User: The target is a 3D domain-containing protein from Clostridium beijerinckii.

Target sequence: MTKKKEAEEKEQEKSVTPEWKDFILTFYTSLDSENSSAGPVTCQNKPLTPGGVANNVIPLNTQIYLDGYGQVTVNDKGSDKYFGVDNRLDVFVQREPGEDDHDYFRRVNSYGVQRVRGYIVK

Starting minibinder: VSAYEILYLYINGEPDEIAQSIDKLSDEEFEELIEELEELFEENPELEDRGINLIFFIRRRRRHR

The predicted pose of the binder on its target:
Amino acid sequence: MTKKKEAEEKEQEKSVTPEWKDFILTFYTSLDSENSSAGPVTCQNKPLTPGGVANNVIPLNTQIYLDGYGQVTVNDKGSDKYFGVDNRLDVFVQREPGEDDHDYFRRVNSYGVQRVRGYIVK
Amino acid sequence: VSAYEILYLYINGEPDEIAQSIDKLSDEEFEELIEELEELFEENPELEDRGINLIFFIRRRRRHR
């Protein structure tokens, strides 16, 4: 029982087996009103880019696959009170071409809070 | 500014007015606003998801670098 199961798992896991877990997603914008006087930049003072997410405990530059969203990269930090856990991600959402501030604000806030399956890409 | 006023602005899509209102607060007043919002959303579970997004909006605005 144990040796056969271990062999089958090893042959199936030529790549690292993902550890699926639940993530809680919120969404943020590059609106001046949502960002400090430093502007719409990451914790490393780099431009906000599509595919970037904030989390305070997953190492910077870690890639995460999110079911329904694709691959994202941890490139920012948020408040430790909330993002000091490994399952809460704040997802940057890029403004669409020609979208004014009100439409951008309303669109991104309509995403609410989403709970998705995902895994850290090794 | 009160938790109700900030929530009204948020629901009505007035982000610049939110930013102006919170910019006037001391750090103590800002944290009191956060506590008022958290209490409001605990009492009104249907607002919880929108409430957490509002809290993250204003915390990002007040973020220190």

All structures and binding outcomes here are computed, not measured. What happens with the binder mutations Phe57 to Leu and Arg59 to Phe?

Expert: The pair is predicted to be harmful, so the start remains the running best. In the binder's fourth helix, Leu57 keeps the target's Glu34 and Phe105 but loses Ser33. Phe59 removes a positive charge near the target's Lys81, yet any relief seems outweighed by losses elsewhere.

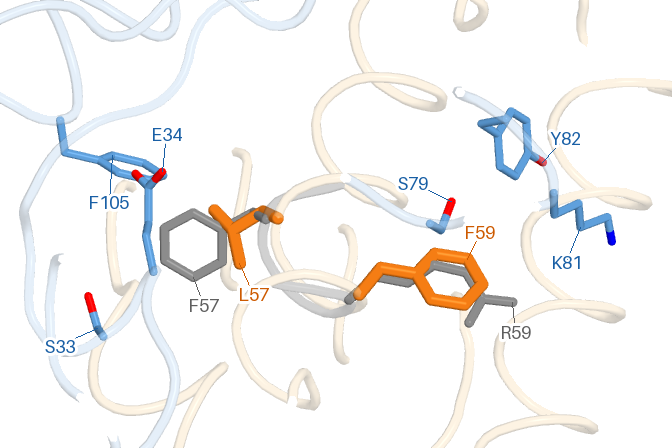
Phe57 to Leu and Arg59 to Phe, with old side chains gray, new ones orange, and target residues, including Glu34 and Tyr82, blue. Each close-up shows one of several predicted models, with close polar atoms joined by dashes; some don't hold up in repeat predictions, and the text doesn't count them.

User: What about Glu38 to Tyr with Phe56 to Tyr?

Expert: This mutant is predicted to be very harmful, with no reliable binding pose. Glu38, in the third helix, had a salt bridge to the target's Lys81 and a hydrogen bond to Tyr82. Tyrosine removes that charge and, at 56, adds a hydroxyl where phenylalanine met the target's Tyr82 and Phe83. Either could be responsible.

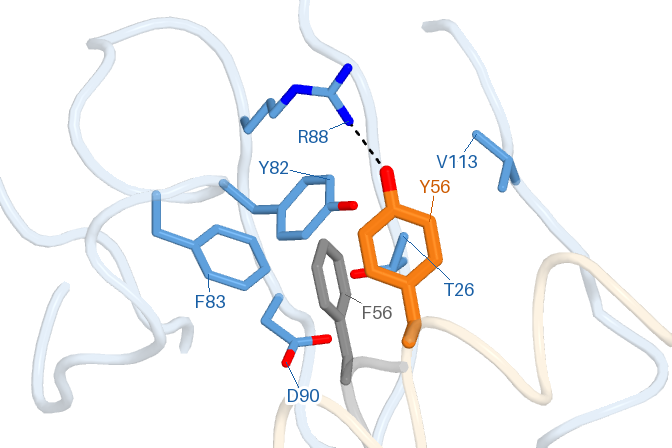
Phe56 to Tyr, near the target's Thr26, Tyr82 and Phe83.

User: And Pro15 to Lys, Asn53 to Gly and Arg63 to Lys?

Expert: Together they are predicted to be strongly harmful. Lys15 reaches more of the target, but Gly53 loses a hydrogen bond to the target's Gly112 backbone, and Lys63, in the binder's tail, loses the salt bridge to the target's Asp76. Glycine may also loosen the helix.

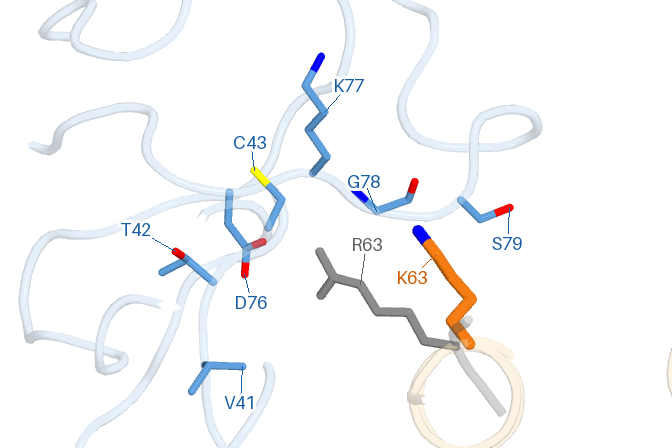
Arg63 to Lys, by the target's Cys43, Asp76 and Lys77.

User: How do Glu38 to Asp, Arg61 to Gln and Arg65 to His fare?

Expert: They are predicted to be very harmful, leaving the binder's placement uncertain. Arg61 had hydrogen-bonded to the target's backbone at Asp32 and Asn35, and Arg65 at Cys43. Asp38 keeps its charge but may be too short for the target's Lys81.

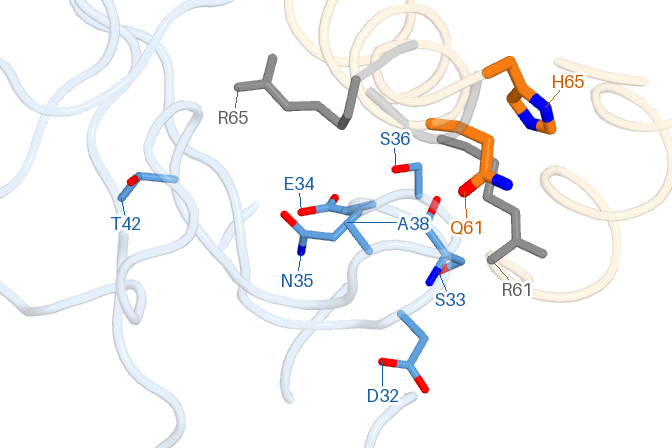
Arg61 to Gln and Arg65 to His, near the target's Asp32, Asn35 and Thr42.

User: What of Glu38 to Met with Arg59 to His?

Expert: Again the mutant is predicted to be severely harmful, and no dependable pose emerges. Arg59 had rested on the target's Tyr82, and methionine cannot form the salt bridge Glu38 made. Repeated setbacks implicate position 38, though it never changes alone.

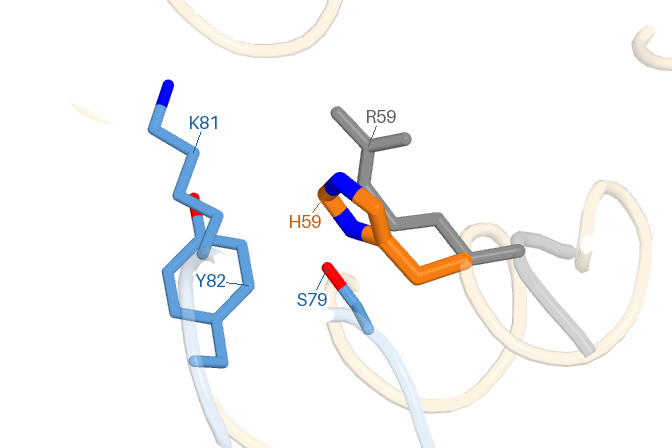
Arg59 to His, beside the target's Ser79, Lys81 and Tyr82.

User: What do Asn53 to Leu and Phe56 to Leu do?

Expert: They are predicted to be helpful, and this mutant becomes the running best. Leu53 trades a hydrogen bond to the target's Gly112 for packing against Thr26, Gly112 and Val113. Leu56 keeps the target's Thr26, Tyr82 and Phe83, giving up Arg88. Neighboring leucines plausibly suit this largely nonpolar patch.

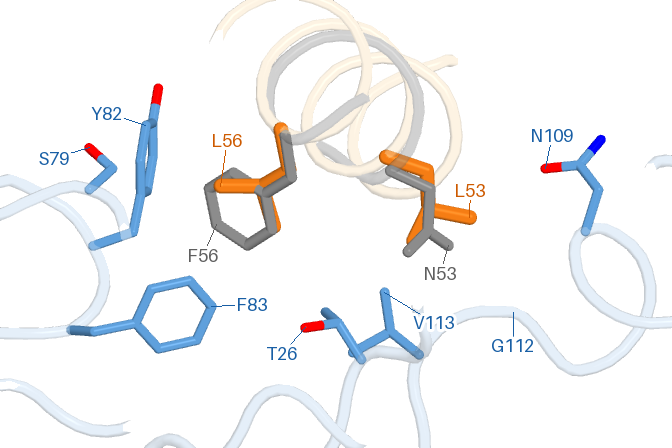
Asn53 to Leu and Phe56 to Leu, against the target's Thr26, Phe83 and Val113.

User: From there, what about Phe57 to Arg and Arg63 to Ile?

Expert: The pair is predicted to be harmless but no improvement, so it is not kept. Arg57 leaves the target's Ser33 and Phe105 for a salt bridge with Asp90 and a hydrogen bond to the Phe27 backbone. These may offset Ile63's lost hydrogen bonds and the loss of binder Glu38's salt bridge.

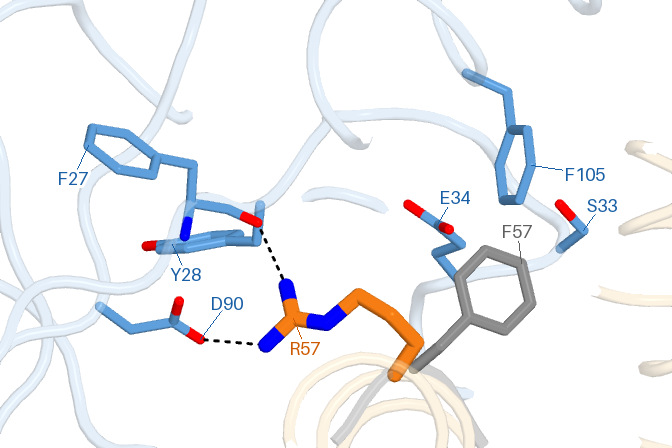
Phe57 to Arg, among the target's Phe27, Asp90 and Phe105.

User: And Glu38 to Ala with Leu56 to Met?

Expert: That combination is predicted to be very harmful. Ala38 loses the target's Lys81 and Tyr82, while Met56 holds Tyr82 and Phe83 but drops Thr26. Both thin the interface, which probably explains the decline.

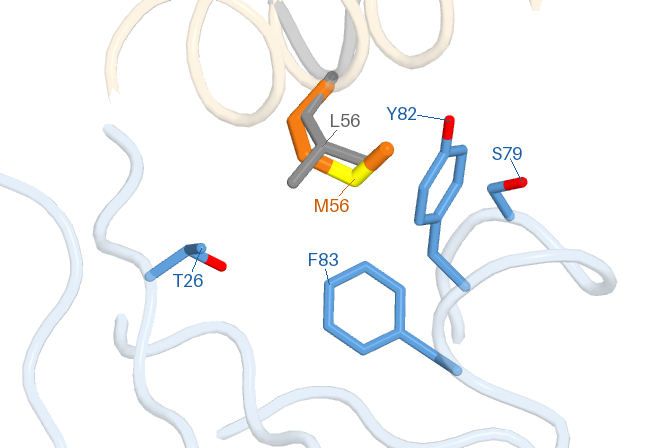
Leu56 to Met, near the target's Thr26, Tyr82 and Phe83.

User: How about Asp49 to Glu and Leu53 to Val?

Expert: This one is predicted to be harmful. Glu49 adds a hydrogen bond to the target's Val113 backbone, but the shorter Val53 touches only Gly112, losing Thr26 and Val113. Leucine's reach may matter more than the added bond.

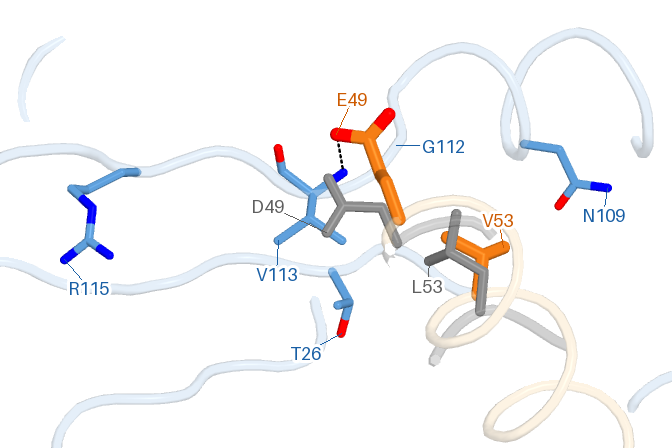
Asp49 to Glu and Leu53 to Val, by the target's Thr26, Gly112 and Val113.

User: What happens with Asn12 to Gln and Arg60 to Trp?

Expert: The change is predicted to be highly harmful, with no trustworthy pose. Asn12 had no stable contact, whereas Arg60 lay against the target's Tyr28 and Glu34, hydrogen-bonded to Asn35 and the Val41 backbone, and paired with Asp76. Tryptophan, bulky and uncharged, is unlikely to reproduce that network.

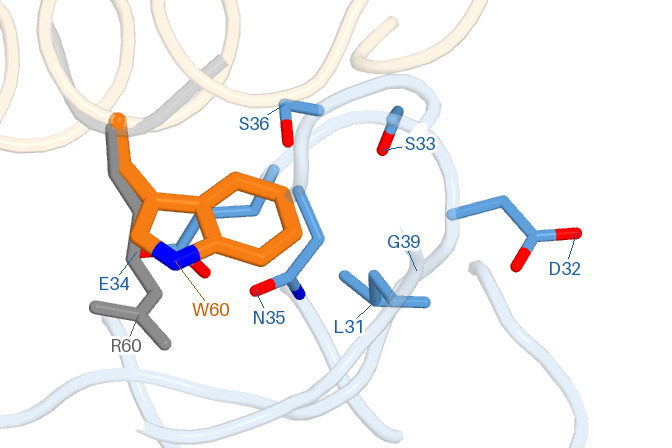
Arg60 to Trp, overlaid on the earlier pose near the target's Glu34 and Asn35.

User: And Arg60 to Leu with Arg65 to Val?

Expert: These too are predicted to be very harmful, and the pose is unresolved. Arg65 only grazed the target in the running best, so suspicion falls on Leu60, whose side chain offers neither charge nor hydrogen bonds.

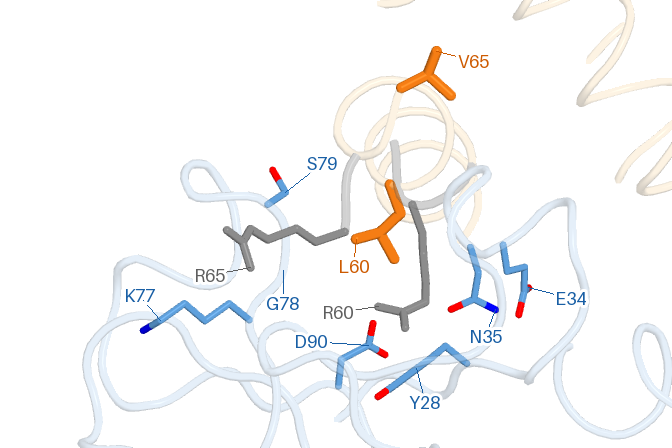
Arg60 to Leu and Arg65 to Val, with the target's Tyr28, Glu34 and Asn35.

User: What if Arg60 to Leu comes with Pro15 to Asp?

Expert: It is predicted to be very harmful here as well, again without a credible pose. Asp15 puts a charge where proline rested on the target's Phe105, but the shared Leu60 is the likelier cause.

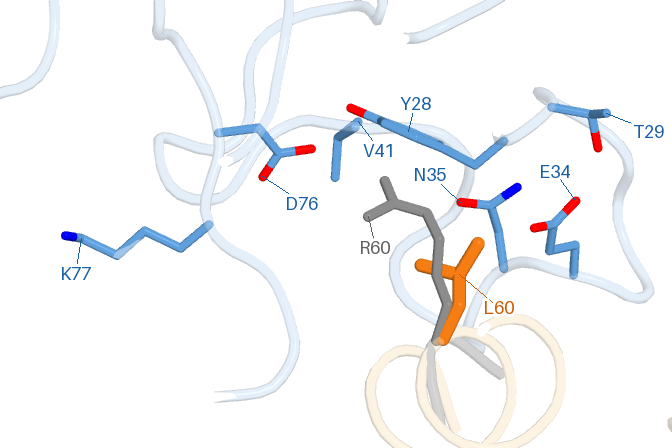
Arg60 to Leu, overlaid on the earlier pose by the target's Tyr28, Val41 and Asp76.

User: What about Ile55 to Thr and Arg60 to Glu?

Expert: The mutant is predicted to be strongly harmful. Thr55 loses the target's Tyr82, and Glu60 abandons arginine's partners for the target's Gly78 and Ser79. A negative side chain presumably fits poorly near the target's acidic Glu34 and Asp76.

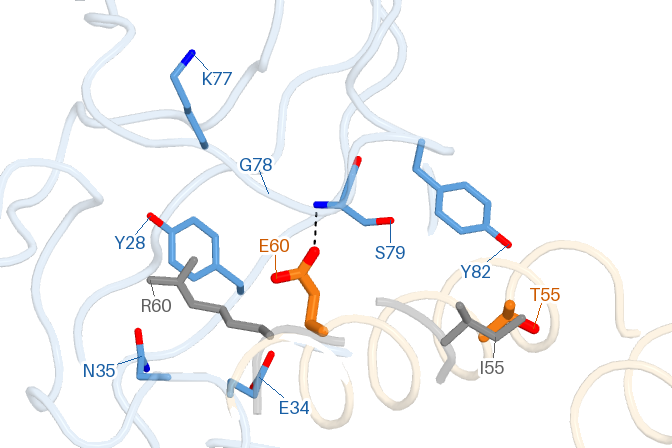
Ile55 to Thr and Arg60 to Glu, near the target's Glu34, Ser79 and Tyr82.

User: And Tyr10 to Asn with Phe57 to Tyr?

Expert: Together these are predicted to be very harmful. In the first helix, Asn10 only brushes the target's Phe105 and Asn109, which tyrosine packed against. Tyr57 keeps its neighbors and hydrogen-bonds to the target's Ser33, so the missing ring at 10 looks more suspect.

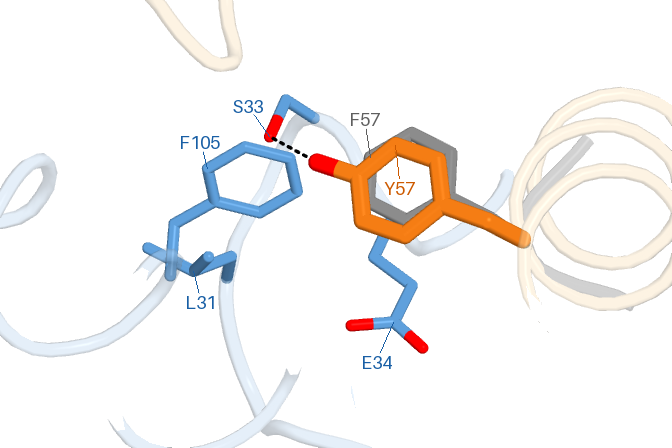
Phe57 to Tyr, beside the target's Ser33, Glu34 and Phe105.

User: How do Tyr10 to Phe and Glu14 to Arg fare?

Expert: This pair is predicted to be helpful and becomes the running best. Phe10 still packs against the target's Phe105 and Asn109, without the hydrogen bond to Asn109. Loop position 14 has no lasting contact either way. Binder Arg65 regains the target's Cys43, but the contacts don't clearly explain the gain.

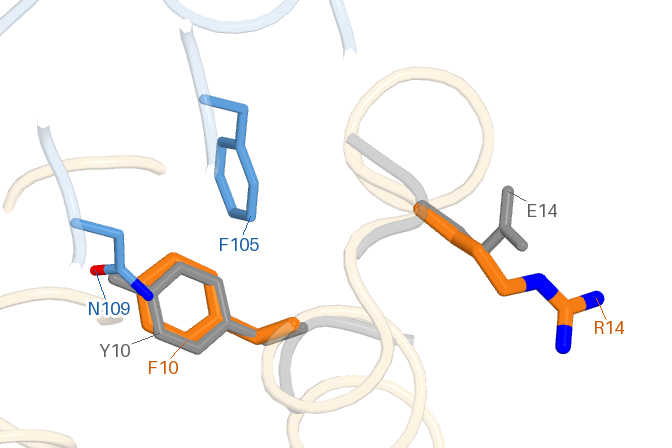
Tyr10 to Phe and Glu14 to Arg, with the target's Phe105 and Asn109.

User: What about Phe10 to Tyr with Arg63 to Glu?

Expert: They are predicted to be harmless, with no real gain, so the running best stands. Tyr10 restores the hydrogen bond to the target's Asn109. Glu63 exchanges the target's Ser36, Asp76 and Lys77 for a hydrogen bond to Ser79, while binder Arg60 switches its salt bridge to the target's Glu34. Arg63 appears replaceable here.

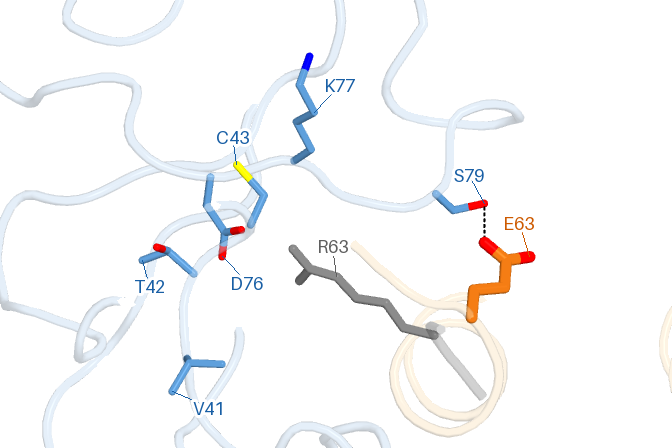
Arg63 to Glu, near the target's Asp76, Lys77 and Ser79.

User: And Asp49 to Phe with Arg63 to Gln?

Expert: The result is predicted to be harmful. Phe49 gains no partner beyond the target's Val113. Gln63 keeps the target's Lys77 backbone but loses Ser36 and Asp76. Since glutamate at 63 was tolerated, the lost salt bridge alone is an unconvincing explanation.

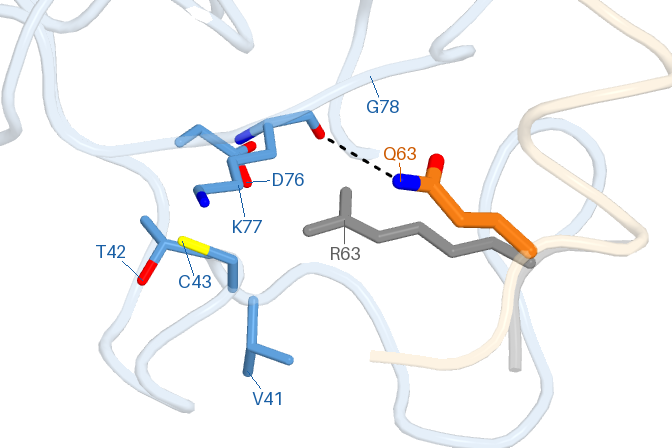
Arg63 to Gln, by the target's Asp76 and Lys77.

User: What do Ile52 to Val and Phe57 to Asn do?

Expert: They are predicted to be very harmful. Val52 keeps the target's Tyr82 but loses Val113. Asn57 hydrogen-bonds to the target's Glu34 but loses Ser33 and Phe105. Both side chains shrink and probably leave gaps.

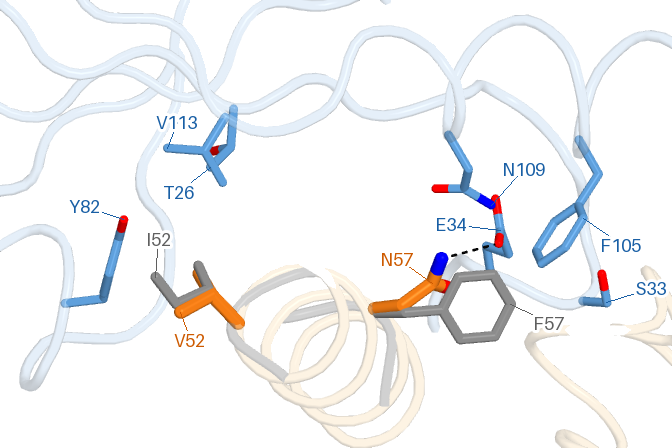
Ile52 to Val and Phe57 to Asn, among the target's Glu34, Phe105 and Val113.

User: And Ile18 to Val, Arg59 to Glu and His64 to Phe?

Expert: The trio is predicted to be helpful and becomes the running best. Position 18 stays out of contact. Glu59 hydrogen-bonds to the target's Ser79, which arginine only skimmed, and Phe64 packs against the target's Ala38 and Cys43, where histidine had no stable contact. Either or both could explain the gain.

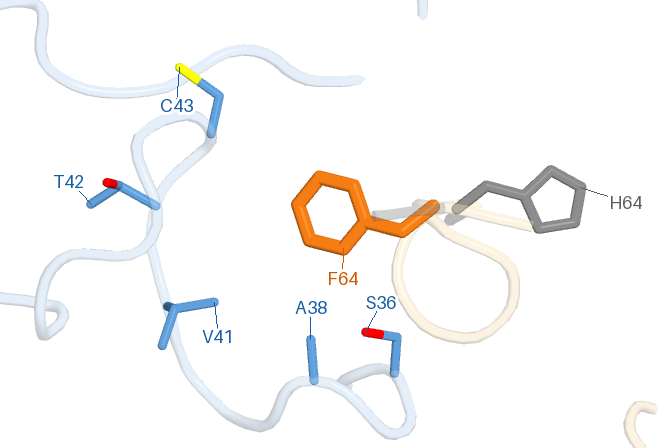
His64 to Phe, against the target's Ala38 and Cys43.

User: Which design is best overall?

Expert: That last mutant, predicted to bind far better than the start and with a confidently modelled interface. It carries Phe10, Arg14, Val18, Leu53, Leu56, Glu59 and Phe64.

Final sequence: VSAYEILYLFINGRPDEVAQSIDKLSDEEFEELIEELEELFEENPELEDRGILLILFIERRRRFR

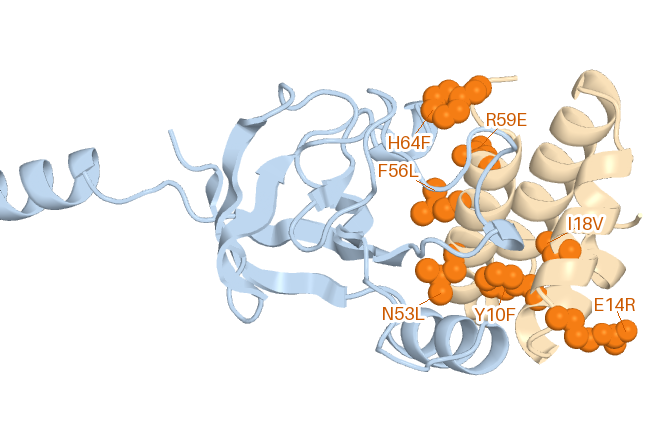
The final complex, target pale blue and binder pale orange, with side chains changed from the start as orange spheres.

User: What does this target want from a binder?

Expert: The predictions favor a helix with nonpolar Ile52, Leu53 and Leu56 covering the target's Thr26, Tyr82, Phe83 and Val113, followed by Arg60 reaching the target's Asp76 and Arg61 bonding to its backbone. They favor Glu38 opposite the target's Lys81, an aromatic ring at 10 against its Phe105, and a large side chain at 57, phenylalanine or possibly arginine. Glu59 near the target's Ser79 and Phe64 on its Ala38 and Cys43 appear useful, while position 63 tolerates some changes.

They disfavor replacing Glu38 or Arg60, or shrinking positions 10, 52, 53 and 57. Every mutant combines mutations, so these preferences for individual positions remain inferences.